# A nanobody against the flagellar assembly factor FliW

Target, FliW from a Calditrichota bacterium: MNDKPKDHASKSDRAELSDPLEFPAGLPGFEEHKQFIFESRAEMRPFLWLRSVDDPEMALPVISCFLLKKQVLLHISKEELSLIGSPAEADIAPYYILRVDPKEGTITANTKAPVIINTKSMQGRQVILERDDLVVDEPLKNLVPSGEGA

Starting nanobody, numbered sequentially along the chain: QVQLQESGGGLVQTGGSLRLSCKASGRTKGILIMAWSRQAPGKQREFVASILLLFGYTYYSGSVKGRFTVSRDNAKETVYLQMNDLKPEDSAVYYCAATKNLGRSSDLGKYDYWGRGTQVTVSS

Predicted starting complex, target first:
């Protein structure tokens, strides 16, 4: 008998799905996609998928900026926040879109264009930050908090 | 282009402990997840444990959770599997695996690089 079910595997392997998020402007390059969900799994922690409701094959890997070294909230204008319902700071959840660099085989984060979520209205928008030190392909390792500070 | 070499297997009594090591070499830049799997004779290979190298997050199969601990030493490009309270059903060839891709760490089909394995035998 080599076919025993394992109790814990079935529950711990399930994806958790958010309620739908409204993206009134879609995402750049995907403007027709107006609804997305976050998909998370314990085995993929801390990464999430931001998945289109209308086209489930369209999904972007993302990570919460709150797990990373620096605060993106300092650079989001009131004008941009008004497009998602002018949330209080405590109700803003920022995410970086991730990509595996095909040449280097490394994972990078788009620090120039985070996705911001109003967690009360469930509205989201990708915003472009106007700082010279932000890039579309920041190696994720550069953003991970160190275990020991000097 | 990535080579994985396991070590630390052997014979141990029920209730004993072993520590396995897996050293990665070659083009290791960008390895995101390293994992342990195992295969007993006549059985399918099964996921045991994984570690996300950048953050240190770990994930365990239900059968080993609480008894096994996976850890890393990124400077040595090595991961470890500390196996405590070993049982006869833990007897298997243990394989190290690695991937540069995002995905479910328990999905063994996601891993691009595999070691040759190390035998663990737990006697009654």
């Amino acid at each position: 008998m080599n076919d025993k079910p394992k109790d814990h595997a079935s529950k711990s392997d399930r994806a958790e799905l958010s309620d739908p998020l409204e993206f009134p402007a879609g995402l750049p390059g995907f403007e027709e996609h107006k609804q997305f969900i976050f998909e998370s799994r314990a085995e993929m922690r801390p990464f999430l998928w931001l998945r289109s409701v209308d086209d489930p094959e369209m999904a972007l890997p993302v990570i919460s900026c709150f797990l990373l070294k620096k605060q993106v909230l300092l650079h989001i204008s009131k004008e941009e926040l008004s497009l998602i319902g002018s949330p209080a700071e405590a109700d803003i959840a920022p995410y970086y879109i991730l990509r595996v660099d095909p040449k280097e085989g490394t994972i990078t984060a788009n620090t120039k264009a985070p996705v911001i979520i109003n967690t009360k209205s469930m509205q989201g928008r990708q915003v472009i930050l106007e700082r010279d030190d932000l890039v579309v392909d920041e190696p994720l390792k550069n953003l991970v908090p160190s275990g020991e500070g000097a | 282009q990535v080579q994985l070499q396991e070590s630390g297997g052997g014979l141990v009594q029920t209730g004993g402990s072993l520590r396995l090591s897996c050293k990665a070499s070659g083009r290791t830049k960008g390895i995101l997840i390293m994992a342990w799997s195992r295969q007993a004779p006549g059985k399918q290979r099964e996921f045991v444990a994984s570690i996300l190298l950048l953050f240190g997050y770990t994930y365990y199969s239900g059968s080993v959770k609480g008894r096994f601990t996976v850890s890393r030493d990124n400077a040595k490009e090595t991961v470890y599997l500390q196996m405590n309270d070993l049982k006869p059903e833990d007897s298997a060839v243990y394989y190290c695996a690695a991937t540069k891709n995002l995905g479910r760490s328990s999905d063994l089909g996601k891993y691009d690089y595999w070691g040759r394995g190390t035998q663990v035998t737990v006697s009654s």

Nothing here was measured in a lab: all structures and outcomes are computed predictions.

## CDR2 and CDR3 along the target's E43 to F47 loop

The first candidate, Y57->W, replaces a CDR2 tyrosine that lies against the target's R45 and P46. It scores far below the starting design, and no reliable binding pose emerges. Aromatic rings often pack well on proline, but the larger indole may not fit here.

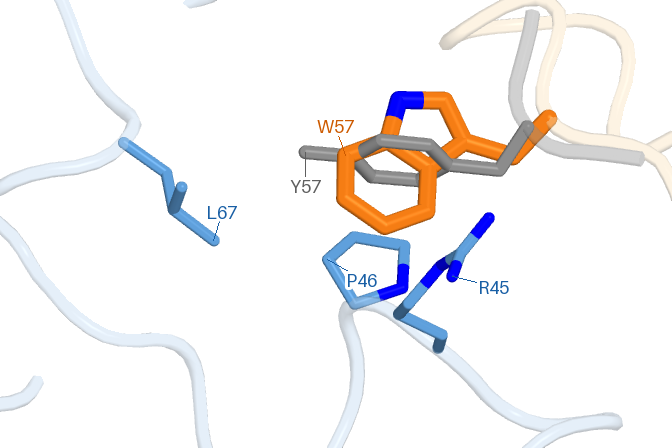
Y57->W near the target's R45, P46 and L67, with the old side chain gray, the new one orange and target residues blue. Dashes in these pictures mark polar contacts in a single prediction; the discussion ignores those that don't recur across predictions.

In CDR3, L102->W changes a leucine that contacts the target's F47, P61 and I107. The mutation is computed to be unfavorable. Tryptophan keeps F47 and P61 and reaches M44 and V100, but the nanobody shifts and its Y59 loses a hydrogen bond to the target's D13. The ring seems to fit only at a cost elsewhere.

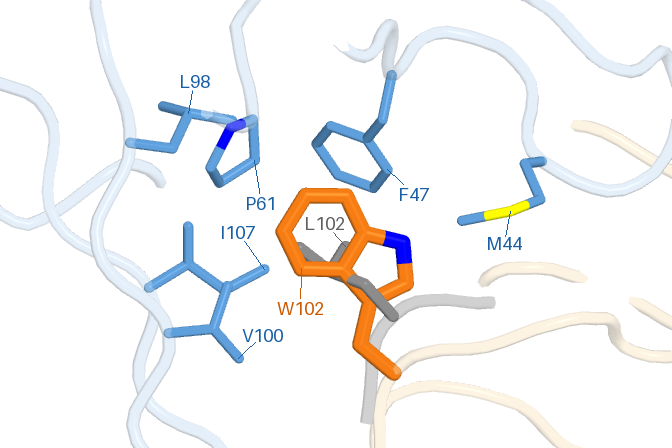
L102->W among the target's M44, F47, P61, V100 and I107.

The binder's S105 hydrogen-bonds to the backbone of the target's E43. With S105->D, the candidate is a much poorer predicted binder and has no dependable pose. A negative charge placed beside a glutamate is a plausible cause.

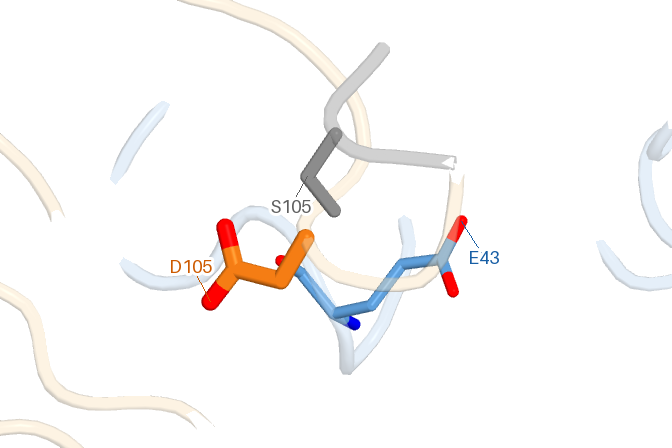
S105->D beside the target's E43.

L52->I moves the branch point of a CDR2 side chain that touches the target's P46 and F47. It outperforms the start in silico and becomes the best design so far. Isoleucine keeps only F47, while the binder's L32 moves from the target's F47 to I107 and the binder's N101 meets the target's P102. The benefit may come from this repacking of neighbors.

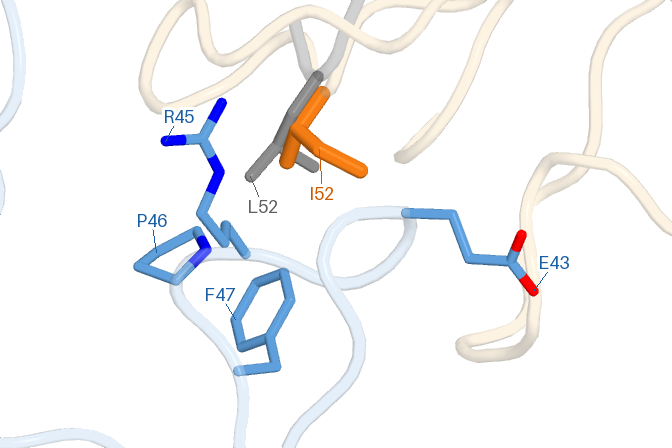
L52->I near the target's P46 and F47.

R104->F removes a CDR3 arginine that forms a salt bridge with the target's E43 and lies close to its positively charged R41. The candidate scores below the best design so far. Phenylalanine packs against R41, E43 and M44, but the salt bridge is apparently worth more than relief from the like charge.

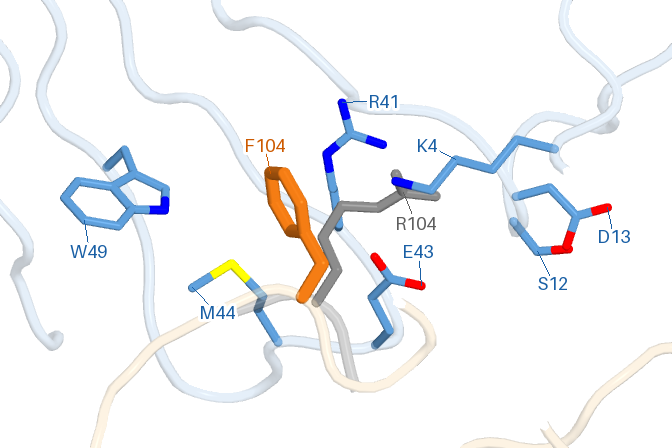
R104->F among the target's R41, E43 and M44.

## The CDR2 loop

Y57->V puts a short, branched residue in place of the ring that covers the target's R45 and P46. It is computed to be strongly unfavorable. Valine reaches only R45 and the pose shifts, suggesting that it is too small to span both.

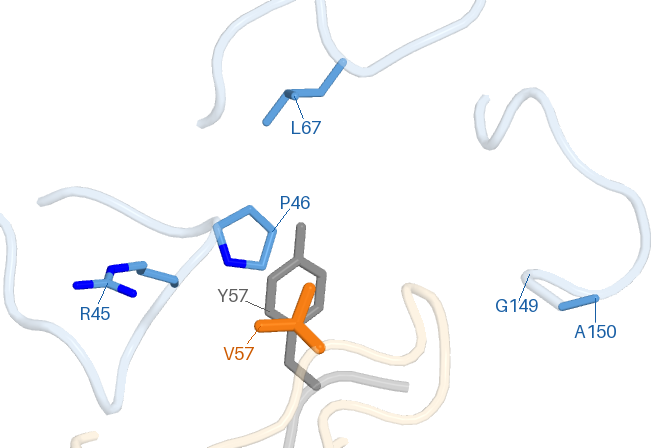
Y57->V near the target's R45 and P46.

The binder's L54 rests on the target's L140 and K141, and L54->P substitutes proline. This candidate underperforms by a wide margin in silico. In a shifted pose, proline touches the target's F47 instead, and the binder's F55 also loses L140. Proline's short reach and constrained backbone probably pull the loop away from that helix.

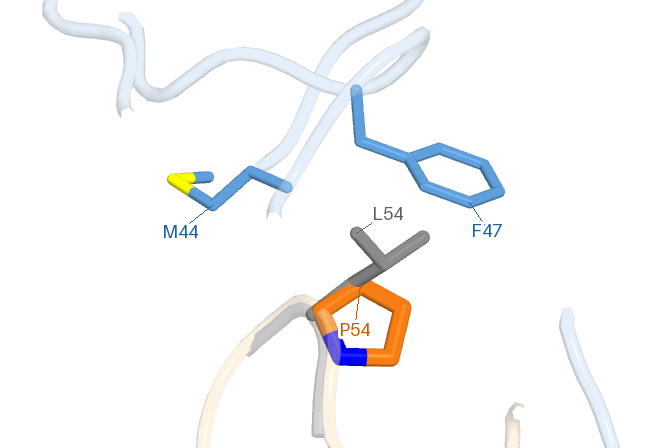
L54->P near the target's M44 and F47, with the old binder laid onto the new pose.

Y57->R exchanges the tyrosine on the target's R45 and P46 for a long, positive side chain. Predicted binding is far poorer. The pose moves and the arginine only grazes R45, as might be expected of like charges with no ring left to cover the proline.

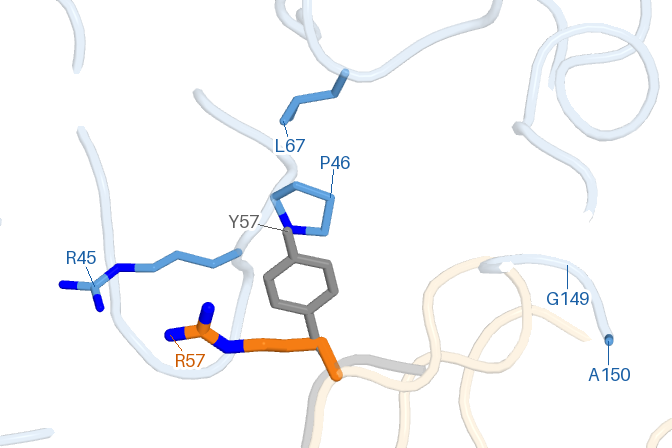
Y57->R near the target's R45 and P46.

## The target's A42 to P46 segment

S106->N alters a CDR3 serine that hydrogen-bonds to the target's E43. The mutation is computed to be favorable and joins L52->I in the best design so far. Asparagine packs against E43 without that bond, while the binder's S105 gains a backbone-to-backbone hydrogen bond with E43. The binder's K29 and L32 also regain the target's T106 and F47, respectively. The loop may simply sit better.

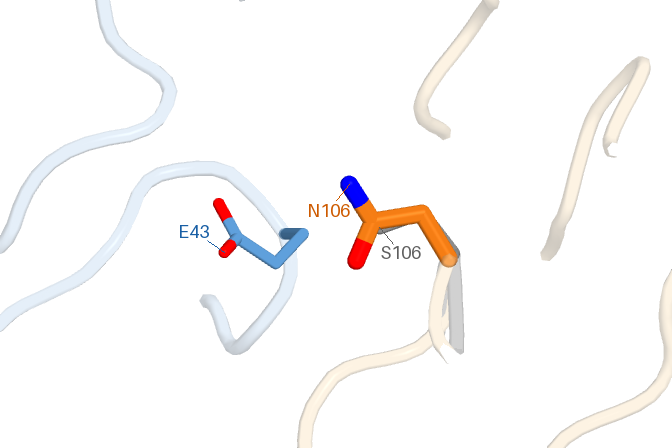
S106->N beside the target's E43.

Y57->L places a medium-sized aliphatic residue where tyrosine meets the target's R45 and P46. It scores far below the best design so far. Leucine touches both residues, so the contacts alone do not explain the drop. With the other substitutions here, it suggests a need for tyrosine's particular flat shape or its hydroxyl.

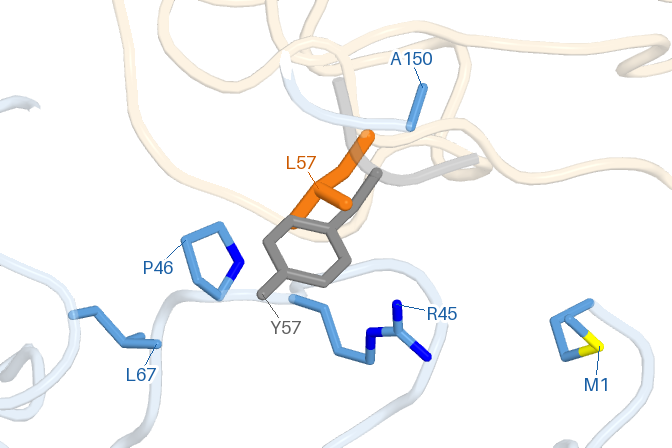
Y57->L near the target's R45 and P46.

Nearby, Y59->N shortens a binder side chain that lies over the target's A42 and E43. The candidate is a much poorer predicted binder. Asparagine retains E43 but not A42, probably because it covers less surface than the ring.

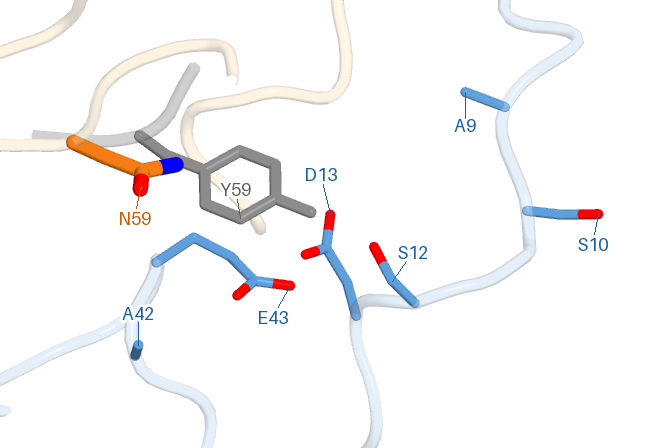
Y59->N near the target's D13, A42 and E43.

## The nonpolar surface around the target's F47 and V100

The binder's N101 makes only glancing contact with the target's V100, and N101->I makes this position hydrophobic. The computed effect is strongly unfavorable. The nanobody adopts a different pose, in which isoleucine has no consistent partner. Asparagine may help shape CDR3, a role that target contacts would not reveal.

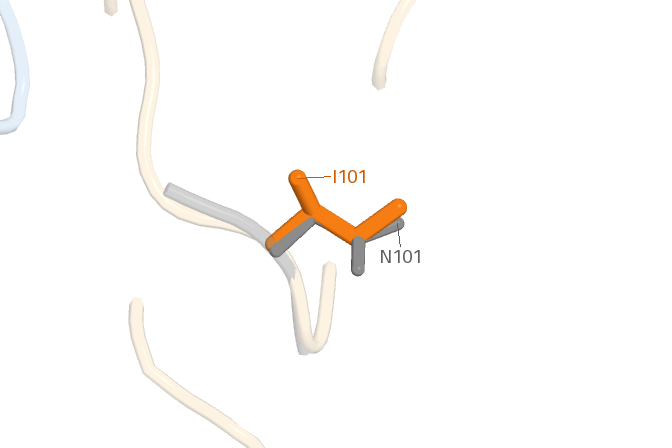
N101->I with the old binder laid onto the new pose and no target residue close enough to draw.

F55->L trims a CDR2 ring surrounded by the target's P46, F47, I63, L68, L140 and V144. It underperforms the best design so far in silico. Leucine keeps P46, F47 and V144 but loses the others, which suggests that it leaves this hydrophobic pocket partly empty.

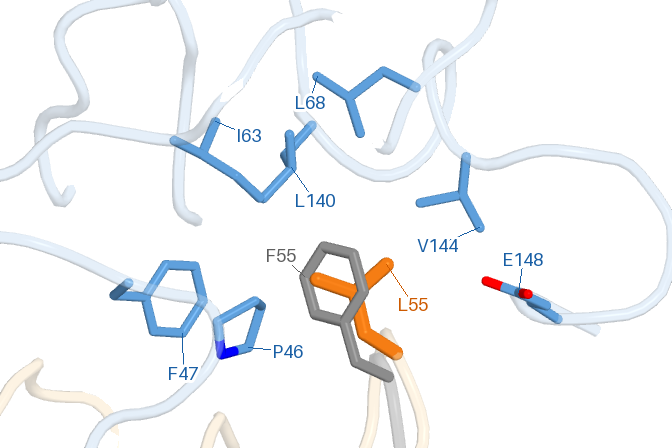
F55->L among the target's P46, F47, I63, L68, L140 and V144.

G103->V adds a side chain to a CDR3 glycine that just brushes the target's E43 and M44. This candidate is a better predicted binder, and the mutation is carried forward with L52->I and S106->N. Valine itself only skims M44, but the binder's L102 gains the target's M44 while giving up I107, and the binder's N101 regains P102. Valine may work indirectly by restricting the loop's flexibility.

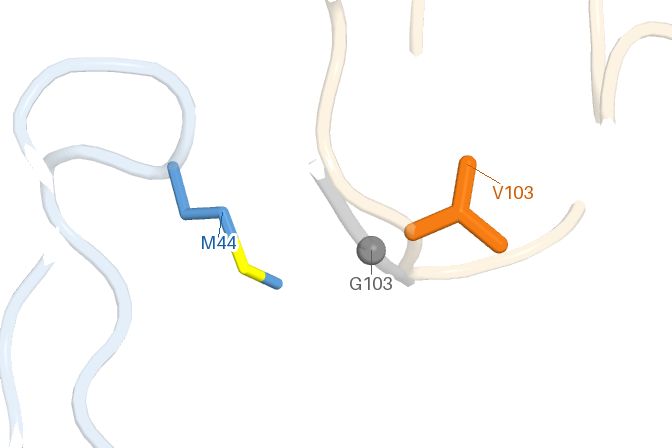
G103->V beside the target's M44.

L102->F replaces the binder leucine that now sits against the target's M44, F47 and V100. The candidate scores far below the best design so far. Phenylalanine contacts F47, W49, P61, L98 and I107, but leaves M44 and V100, and the binder's N101 loses the target's P102. As with tryptophan, a rigid ring seems to disturb the fit despite touching more of the target.

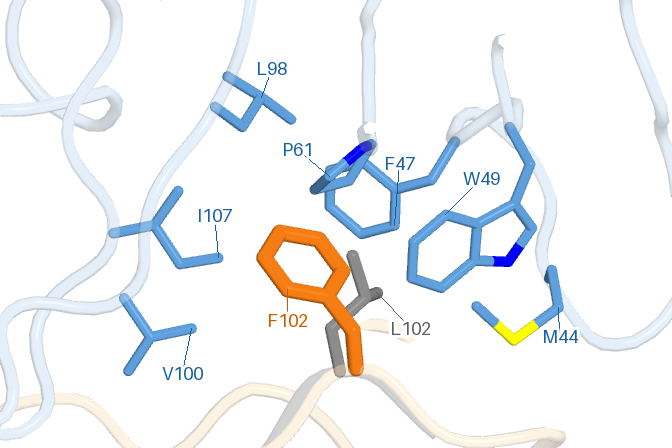
L102->F among the target's M44, F47, W49, P61, L98, V100 and I107.

## The polar edge at the target's D13 and E43

At this stage the binder's Y59 hydrogen-bonds to the target's S12 and covers A42 and E43. Y59->R is computed to be strongly unfavorable. Arginine keeps A42 and E43 and forms a salt bridge with D13, but the S12 bond disappears, as does a backbone hydrogen bond from the binder's T58 to the target's R45. The new charge pair apparently cannot replace the ring and these bonds.

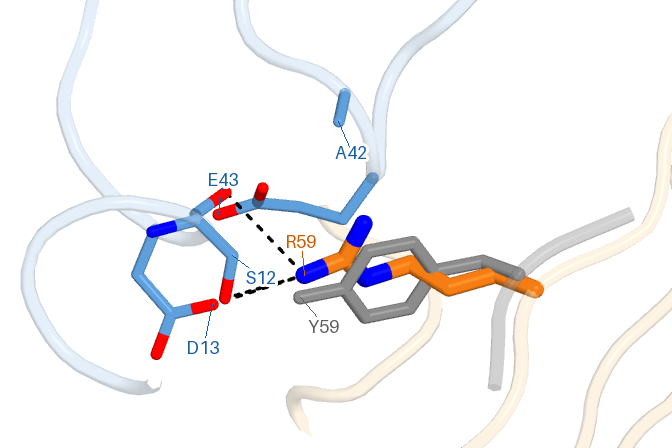
Y59->R among the target's S12, D13, A42 and E43.

R104->H replaces the binder arginine that pairs with the target's E43, hydrogen-bonds to the backbone of D13 and packs on R41 and M44. Predicted binding is poorer. Histidine keeps R41 and M44 and hydrogen-bonds to E43, but the salt bridge and D13 bond are gone, along with the backbone-to-backbone bond between the binder's S105 and E43. As with phenylalanine, arginine's charge and reach are probably missed.

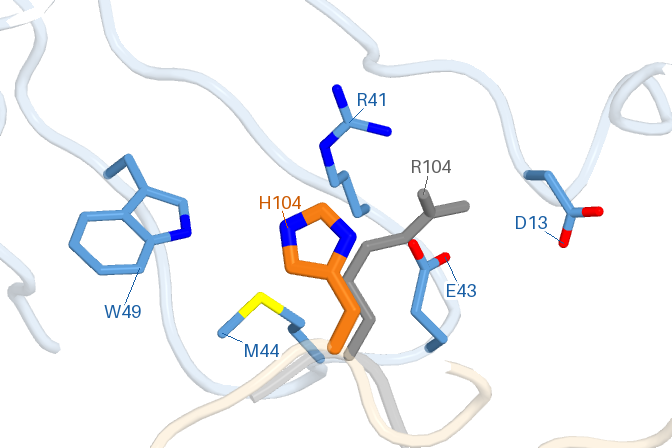
R104->H among the target's D13, R41, E43 and M44.

## The complete interface

The best design overall carries L52->I + G103->V + S106->N. It scores far above the start, and its interface is predicted with confidence.

Final nanobody: QVQLQESGGGLVQTGGSLRLSCKASGRTKGILIMAWSRQAPGKQREFVASIILLFGYTYYSGSVKGRFTVSRDNAKETVYLQMNDLKPEDSAVYYCAATKNLVRSNDLGKYDYWGRGTQVTVSS

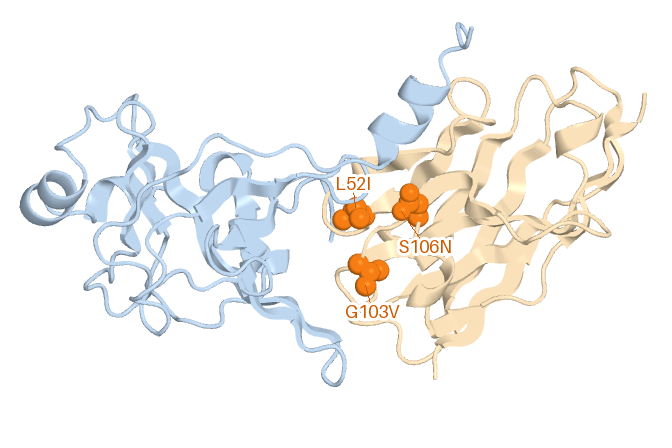
The final complex, with the target pale blue, the binder pale orange and the side chains that differ from the start as orange spheres.

The predictions favor a binder that grips the target's R41 to F47 loop and the nonpolar surface beside it. In CDR2, they favor phenylalanine at 55 to fill the pocket by the target's F47, leucine at 54 against L140 and K141, and isoleucine at 52 on F47. Tyrosine is preferred at 57, over the target's R45 and P46, and at 59, over A42 and E43. Every replacement tried for either tyrosine is computed to be much worse.

In CDR3, the predictions favor leucine at 102 against the target's M44, F47 and V100, flanked by asparagine at 101 and valine at 103, which may shape the loop. Around the target's E43 they favor a positive arginine at 104 and neutral polar residues next to it: serine at 105 and asparagine at 106, which in the final model also hydrogen-bonds to the target's D13.

They argue against proline at binder position 54, a smaller side chain at 55, isoleucine at 101, aromatic rings at 102 or 104, and a negative charge at 105. The computed gains here come from modest changes next to the main contact residues, with those residues left in place.